The starting design is a 125-residue nanobody that sits against a periplasmic heavy metal sensor from Acetobacter, using all three CDR loops and part of its framework.

Target sequence: MSRSSFLIAAMTVGALAVGQAHAQPPMGPHGCGHGGLPFLEGVNLTAKQKDSVKKIFKEGHEDMKALHKQEHDLHDQFEAIMLTPGKVDQAKLDALVTEQNALDAKENAAREATAVKVHDILTAEQISAAKDRHDRIRALQDQIHAIEHADSKGDE

Starting nanobody: EVQLVESGGGVVQPGRSLRLSCAASGFEIITSVMHWVRQAPGKGLEWIGNIGIPGDTLYNPSLKSLVTISRDDSTNTLYLQMNSLRAEDTAIYYCAREGKSDNYFKISDGRIDSWGKGTLVTVSS

Computed backbone of the complex, before any changes:
Amino acid sequence: MSRSSFLIAAMTVGALAVGQAHAQPPMGPHGCGHGGLPFLEGVNLTAKQKDSVKKIFKEGHEDMKALHKQEHDLHDQFEAIMLTPGKVDQAKLDALVTEQNALDAKENAAREATAVKVHDILTAEQISAAKDRHDRIRALQDQIHAIEHADSKGDE
Amino acid sequence: EVQLVESGGGVVQPGRSLRLSCAASGFEIITSVMHWVRQAPGKGLEWIGNIGIPGDTLYNPSLKSLVTISRDDSTNTLYLQMNSLRAEDTAIYYCAREGKSDNYFKISDGRIDSWGKGTLVTVSS
Repeated sequence: MSRSSFLIAAMTVGALAVGQAHAQPPMGPHGCGHGGLPFLEGVNLTAKQKDSVKKIFKEGHEDMKALHKQEHDLHDQFEAIMLTPGKVDQAKLDALVTEQNALDAKENAAREATAVKVHDILTAEQISAAKDRHDRIRALQDQIHAIEHADSKGDE
Repeated sequence: EVQLVESGGGVVQPGRSLRLSCAASGFEIITSVMHWVRQAPGKGLEWIGNIGIPGDTLYNPSLKSLVTISRDDSTNTLYLQMNSLRAEDTAIYYCAREGKSDNYFKISDGRIDSWGKGTLVTVSS
């Protein structure tokens, strides 16, 4: 079962077509989960900050590589047990589940460390501007949701 | 307001090279995963590849030897270099921005939140 969600892309085809698709294209199999950090939306970074962001994400990516390799090895062991005929060795599975939980905790800590490092290179002014932008967008989204809800009730 | 504007398309002869540009505005390109996608006439969308925030690239295996994705952080511009072009490379080429995860602890599903309008590349003798 794919863990990816896809929206069917609707594209205008033609030499003269100038249109923007609203649907999602089929994505490649290698989505990294790097969706970025929401508090960076709309922030103007200085050249030094851009270099720092790239370095911080590179270090976080390298840390995650090692953890993902361990997780892959763990999943291989799980598969080997589940594909062995006979009754499952529950004690071995329980040990693998415990190890998986420890890896999850390390992955979460690594993501947290990356996010904190990026946050801490921003000025207080940049963070305040990002909060203000976020609050304004959220207020507009709430108005849109209210309109959509009213439209649904309007059919009564 | 996020905008993505592709350029550099046109008619080229088979075997030649072409570099496409995607000018980004409304965000810093290095804060997002950026993609190139194409659509040949009468066909579905085909993913070409992406460039991640650290600058690492991934490519569609069928195109890996023919394409290179890069970016210029100072001009906020994404590039697609295509080499040894063939007639089957005729398509509208789009740049796209991957949406941000709303959960720092989950892997994003790679959904696109912004698209360019596309640039047409025609490979014809």

All structures and outcomes here are computed predictions, and none has been tested by experiment. Residues are numbered sequentially along each chain, not by an antibody scheme.

In CDR1, the binder's Glu28 forms a salt bridge with target Lys50, while Ile30 and Thr31 rest on nearby helical surface. In CDR2, Ile53 and Pro54 lie against target Phe57. In CDR3, Arg97 and Lys100 pair with target Glu41, and Tyr104 covers target Leu37, Pro38 and Phe39. Framework Asp73 adds a salt bridge to target Lys54. This design is the first reference, and any variant that improves on the reference takes its place.

Which way does affinity for the target move with Val33Trp? Downward, in the prediction. Val33 in CDR1 only grazes target His34, and with tryptophan there the binder has no reliably modelled position. The large indole ring may need more room than this site offers.

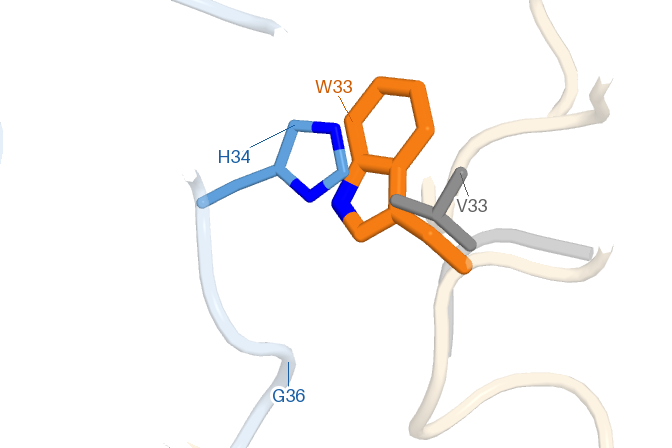
Val33Trp near target His34 and Gly36, with the old side chain in gray, the new one in orange and target residues in blue. Throughout, dashed lines are the polar contacts of just the one model drawn; a bond that most other predictions lack is treated as absent in the text.

Does Arg111Leu strengthen the binder's hold on the target? No, predicted binding gets weaker. The binder's Arg111, in CDR3, lightly brushes target Ser5, Leu7 and Gln24, and the leucine variant cannot be placed with confidence. Such faint contacts do not explain the loss.

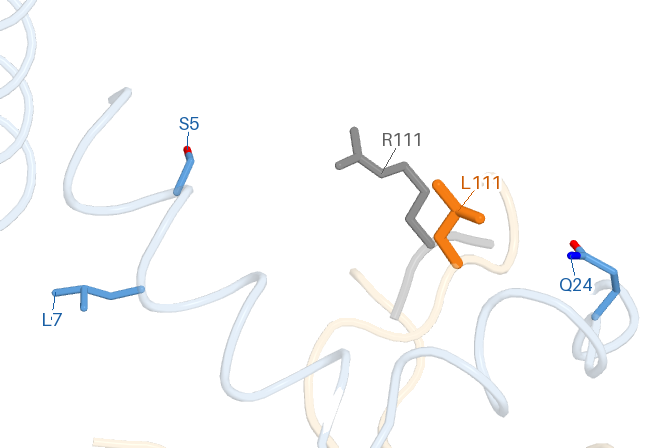
Binder mutation Arg111Leu with target Ser5, Leu7 and Gln24.

In what direction, if any, would Glu28Leu move binding? It is predicted to move it down. Besides pairing with target Lys50, Glu28 leans on target Leu45 and hydrogen-bonds to its backbone. Leucine can make neither polar interaction, which probably explains why no dependable complex emerges.

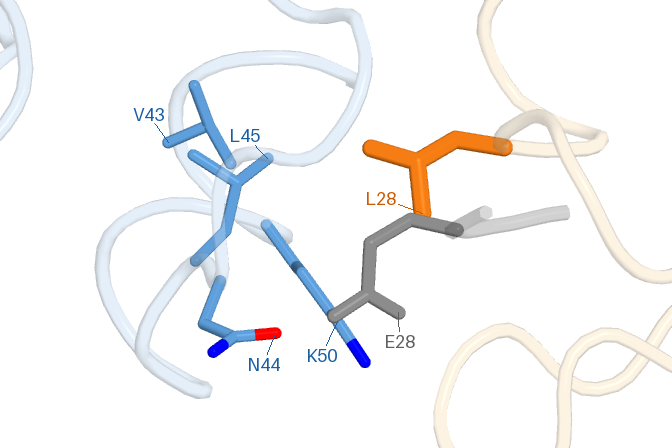
Glu28Leu beside target Val43, Asn44, Leu45 and Lys50.

Can you tell how binding shifts, if at all, with Thr31Asp? Computed binding shifts downward. Thr31 in CDR1 sits against target Leu40, whereas the aspartate variant's placement is uncertain. A carboxylate is costly to strip of water, so it is likely a poor partner for this greasy side chain.

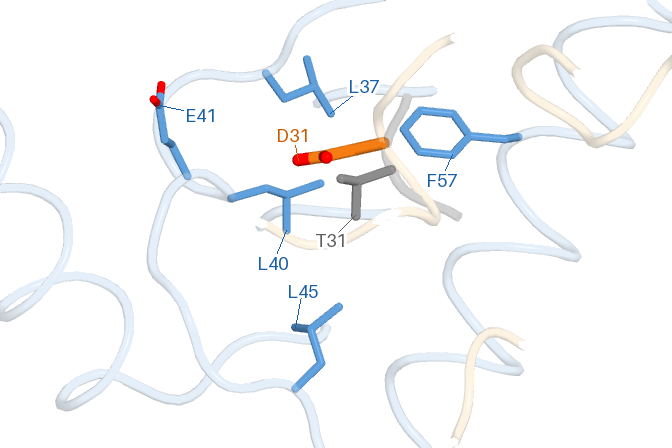
Thr31Asp among target Leu37, Leu40, Glu41, Leu45 and Phe57.

Would Glu28Tyr count as an affinity-maturing mutation? No, it erodes predicted affinity. Glutamate's links to target Lys50 and the Leu45 backbone give way to a complex too uncertain to read. Tyrosine can form hydrogen bonds, but that apparently does not make up for the missing negative charge.

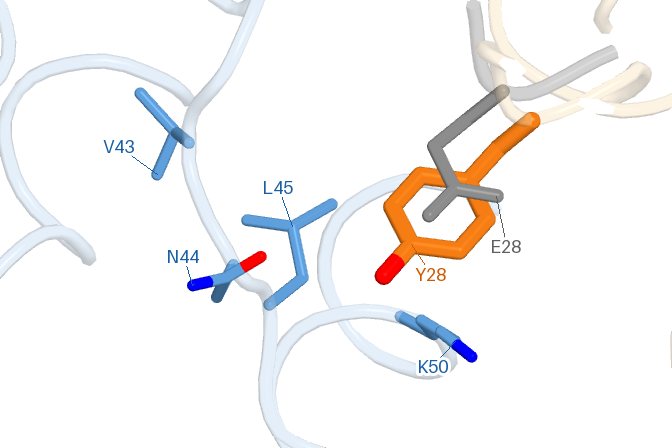
Glu28Tyr with target Val43, Asn44, Leu45 and Lys50.

Is the Gly99Ile variant likely to gain or lose affinity? It is expected to lose some. Gly99 in CDR3 just skims target Gly35, and with isoleucine the binder finds no convincing fit. A bulky, branched side chain may crowd the loop or distort its shape. The starting design remains the reference.

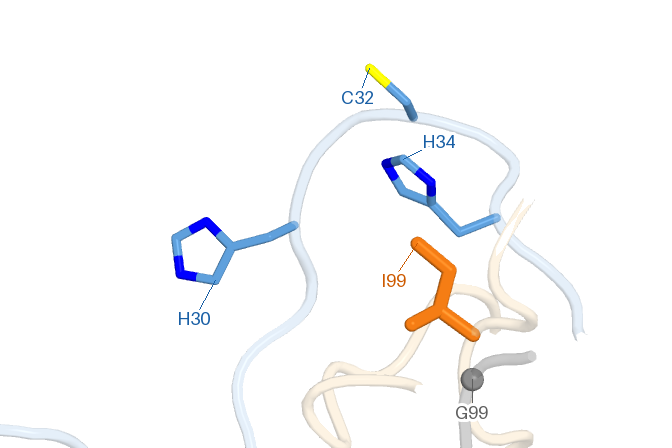
Gly99Ile near target His30, Cys32 and His34.

Where does Gly52Asp take affinity for the target? Upward, and by a large predicted margin. Gly52 in CDR2 has no lasting contact with the target, but aspartate reaches target His61 and hydrogen-bonds to it. The binder also settles differently, and its Asp56 gains a salt bridge with target Lys58. The benefit plausibly comes from both the direct bond and a better seating of CDR2 along this helix. The variant becomes the reference.

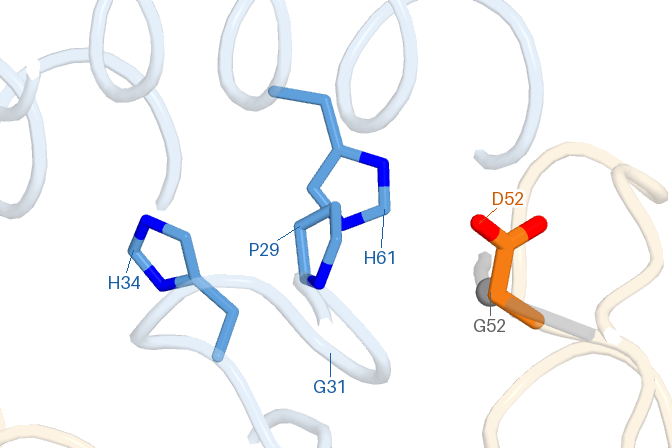
Gly52Asp with target Pro29, Gly31, His34 and His61.

Does adding Gly99Ala tighten the binder's grip? Yes, it strengthens modelled binding. Glycine's faint touch on target Gly35 disappears, and alanine makes no consistent contact of its own, but the binder repositions. Its Lys100 now lies against target Leu40 and Glu41, and its Ser101 forms a backbone-to-backbone hydrogen bond with target Gly36, although its Phe105 leaves target Asn108.

A methyl group may steady the loop where isoleucine is too large, though isoleucine was tried without Asp52. The reference now carries Gly52Asp+Gly99Ala.

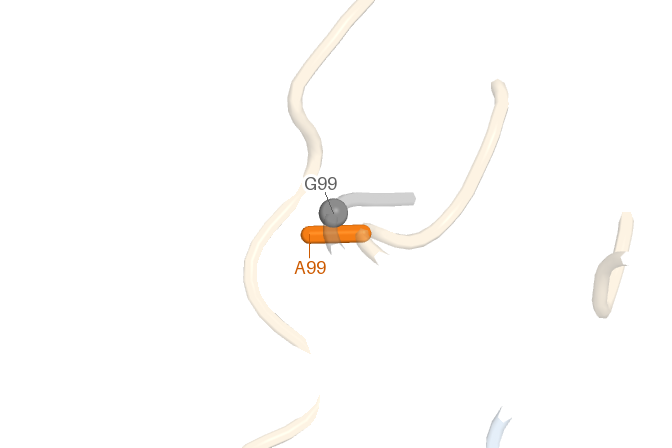
Gly99Ala, with no target residue close enough to be drawn.

On this new reference, which way, if any, would Glu28Tyr move binding? Downward, according to the prediction. Tyrosine lies against target Asn44, Leu45 and Lys50, but gives up glutamate's salt bridge and backbone hydrogen bond. Binder Phe105 regains target Asn108, yet binder Asp73 loses its backbone hydrogen bond to target Lys50, and binder Lys100 no longer nestles against target Leu40 and Glu41. Added surface contact seems a poor trade for the polar interactions, so Glu28 stays.

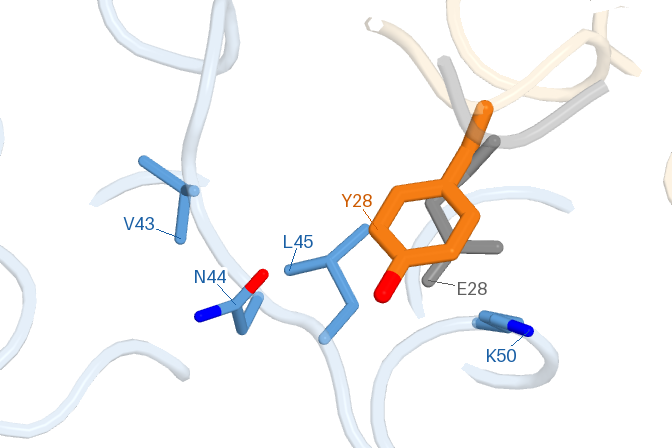
Glu28Tyr alongside target Val43, Asn44, Leu45 and Lys50.

Could you say how binding shifts, if at all, with Val33Gln? Predicted binding hardly shifts. Where valine only grazes target His34, glutamine hydrogen-bonds to its backbone. The binder moves too, bringing framework Trp47 against target Ala23. A new hydrogen bond need not be a net gain, perhaps because both partners must give up bonds to water. The reference keeps valine.

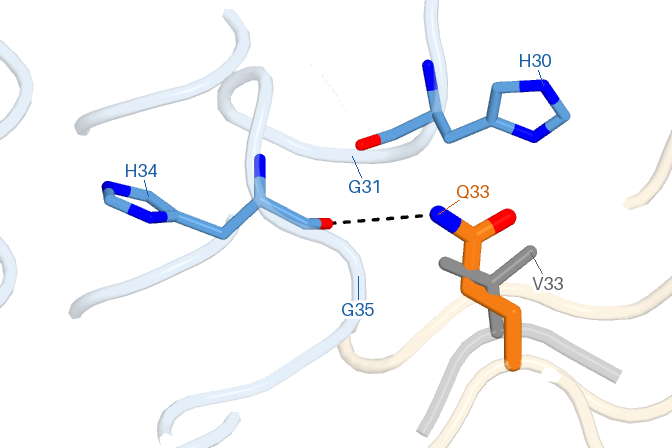
Val33Gln near target His30, Gly31, His34 and Gly35.

Would Glu28Arg mature the binder's affinity? No, computed affinity falls sharply. The acid that engages target Lys50 and the Leu45 backbone becomes a base, and no trustworthy arrangement of the complex remains. Repulsion from the lysine is a likely reason that reversing the charge costs more than removing it with leucine or tyrosine.

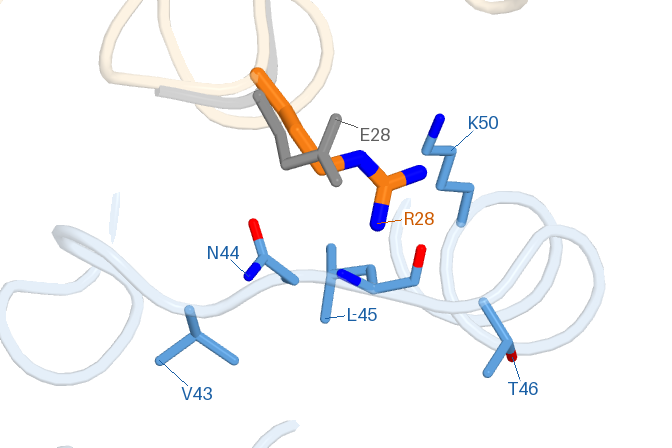
Glu28Arg laid onto the reference's pose, with target Val43, Asn44, Leu45, Thr46 and Lys50.

Should the Ile30Leu variant gain or lose affinity? Probably neither, as predicted affinity holds. Isoleucine and leucine at this CDR1 position both rest on target Lys50 and Val53. The patch appears to accept either branching pattern in a hydrophobic side chain of this size. Ile30 is retained.

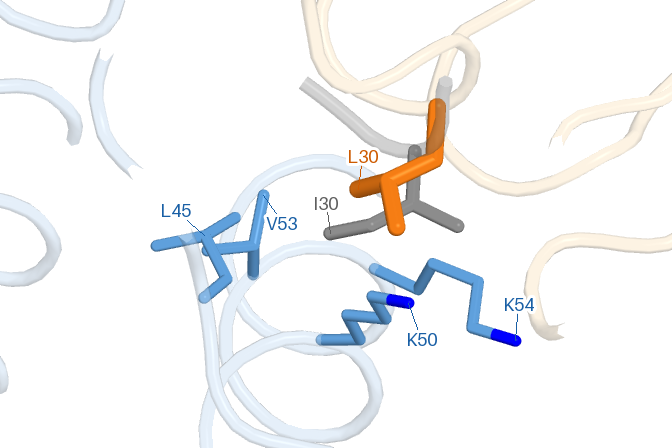
Ile30Leu with target Leu45, Lys50, Val53 and Lys54.

In which direction does affinity move with Gly26Lys? In the prediction it stays about where it is. Gly26 in CDR1 is at the fringe of target Glu41, and lysine merely brushes that residue and target Gly42, forming no salt bridge. Binder Lys100 meanwhile loses its packing against Glu41. Placing a positive charge near an acid does not ensure that they pair, and the mutation is not kept.

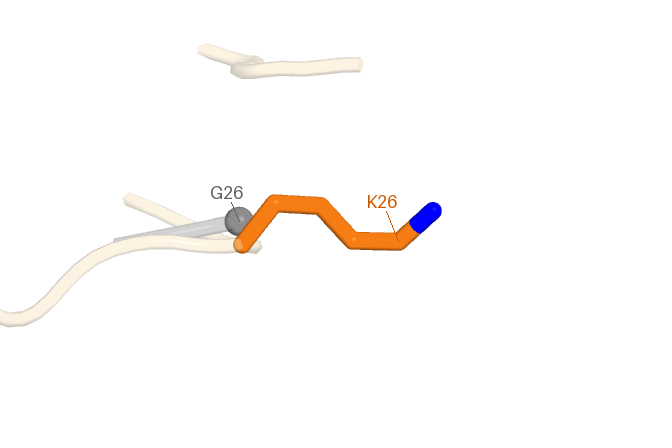
Gly26Lys, with no target residue near enough to appear.

Does Pro54Asp strengthen how the binder holds the target? No, modelled binding becomes much weaker. Pro54 in CDR2 presses against target Phe57 and Lys58, and the aspartate variant has no well-defined binding position. Although an acid might seem a match for the lysine, proline offers a nonpolar ring to the phenylalanine and restrains the loop's backbone. Losing either could account for the drop.

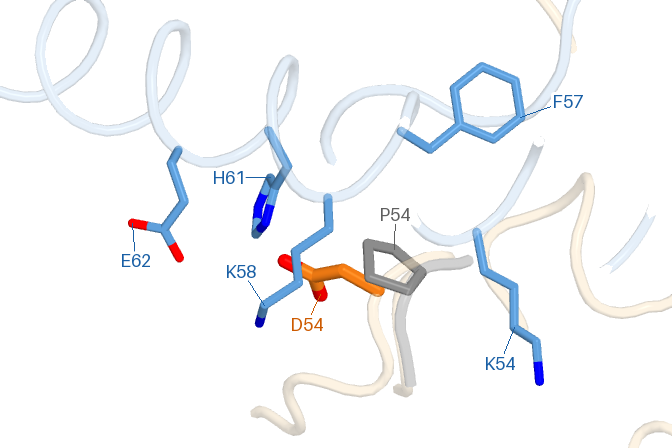
Pro54Asp beside target Lys54, Phe57, Lys58, His61 and Glu62.

How, if at all, would Ser108Asn move binding? It is predicted to stay roughly level. Ser108 in CDR3 makes glancing contact with target Gly33 and Gly35, while asparagine sits more fully against Gly35 and the binder adjusts its position. That closer touch seems to add little, and the reference is unchanged.

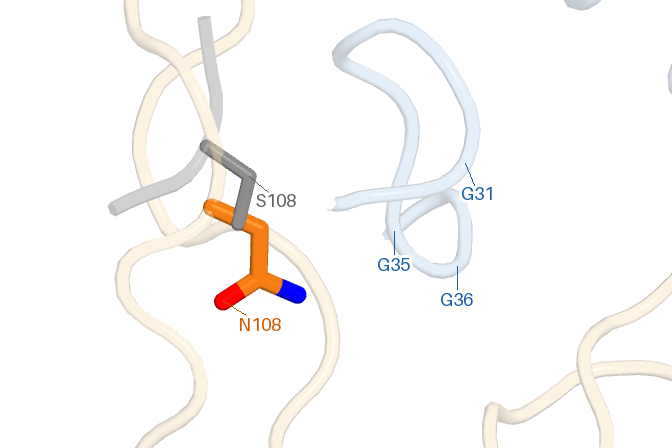
Ser108Asn near target Gly31, Gly35 and Gly36.

Can you judge how binding responds, if at all, to Ile107Glu? Predicted binding shifts upward. Isoleucine at this CDR3 position rests on target Gly33, whereas glutamate hydrogen-bonds to target His68 and forms a salt bridge with target Arg111. It also comes close to the target's own Glu107, but the favorable pairings appear to outweigh that repulsion. This variant becomes the reference.

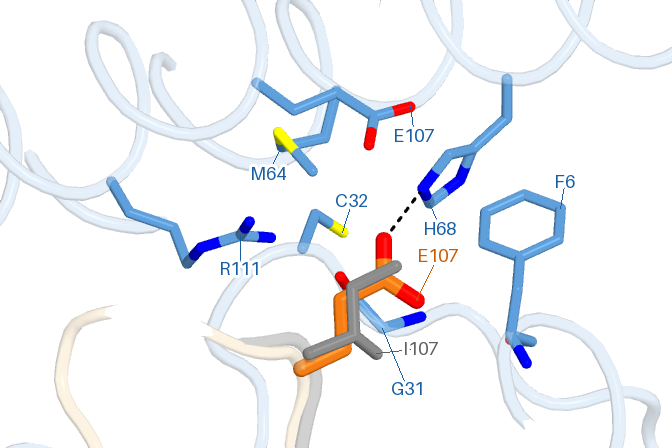
Binder mutation Ile107Glu with target residues including Met64, His68, Glu107 and Arg111.

The best design overall is Gly52Asp+Gly99Ala+Ile107Glu. It is predicted to bind far better than the starting nanobody, and its interface is modelled with confidence.

Final sequence: EVQLVESGGGVVQPGRSLRLSCAASGFEIITSVMHWVRQAPGKGLEWIGNIDIPGDTLYNPSLKSLVTISRDDSTNTLYLQMNSLRAEDTAIYYCAREAKSDNYFKESDGRIDSWGKGTLVTVSS

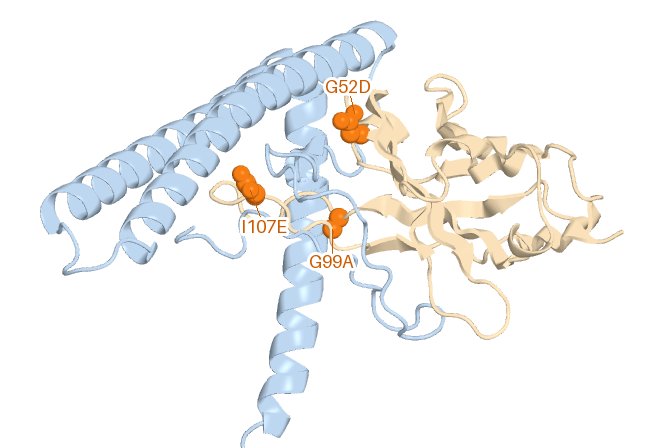
The whole final complex, with the target in pale blue, the binder in pale orange and the side chains that differ from the start as orange spheres.

The predictions favor a binder that presents acids to the lysines, histidines and arginine along this target's helices. Binder Glu28 meets target Lys50 and the Leu45 backbone, binder Asp52 sits against target His61, and binder Glu107 engages target His68 and Arg111. The binder's Asp56 and Asp73 pair with target Lys58 and Lys54, and the charges run the other way at target Glu41, which takes binder Arg97 and Lys100. Those last pairings are seen in the modelled complex but were not probed by mutation.

Between the charges, the predictions favor uncharged packing: isoleucine or leucine at binder position 30 against target Val53, Thr31 against target Leu40, Ile53 and Pro54 against target Phe57, and Tyr104 over target Pro38 and Phe39. At binder position 99 they favor a small alanine, apparently for its effect on the neighboring CDR3 residues.

They disfavor replacing the binder's Glu28 with a neutral or positive residue, putting aspartate at positions 31 or 54, introducing bulk such as tryptophan at 33 or isoleucine at 99, and exchanging its Arg111 for leucine. Extra contact from positions 26, 33 and 108 brings no clear predicted gain. A new acid is favored where it reaches a complementary partner without displacing a side chain that covers the target's hydrophobic residues.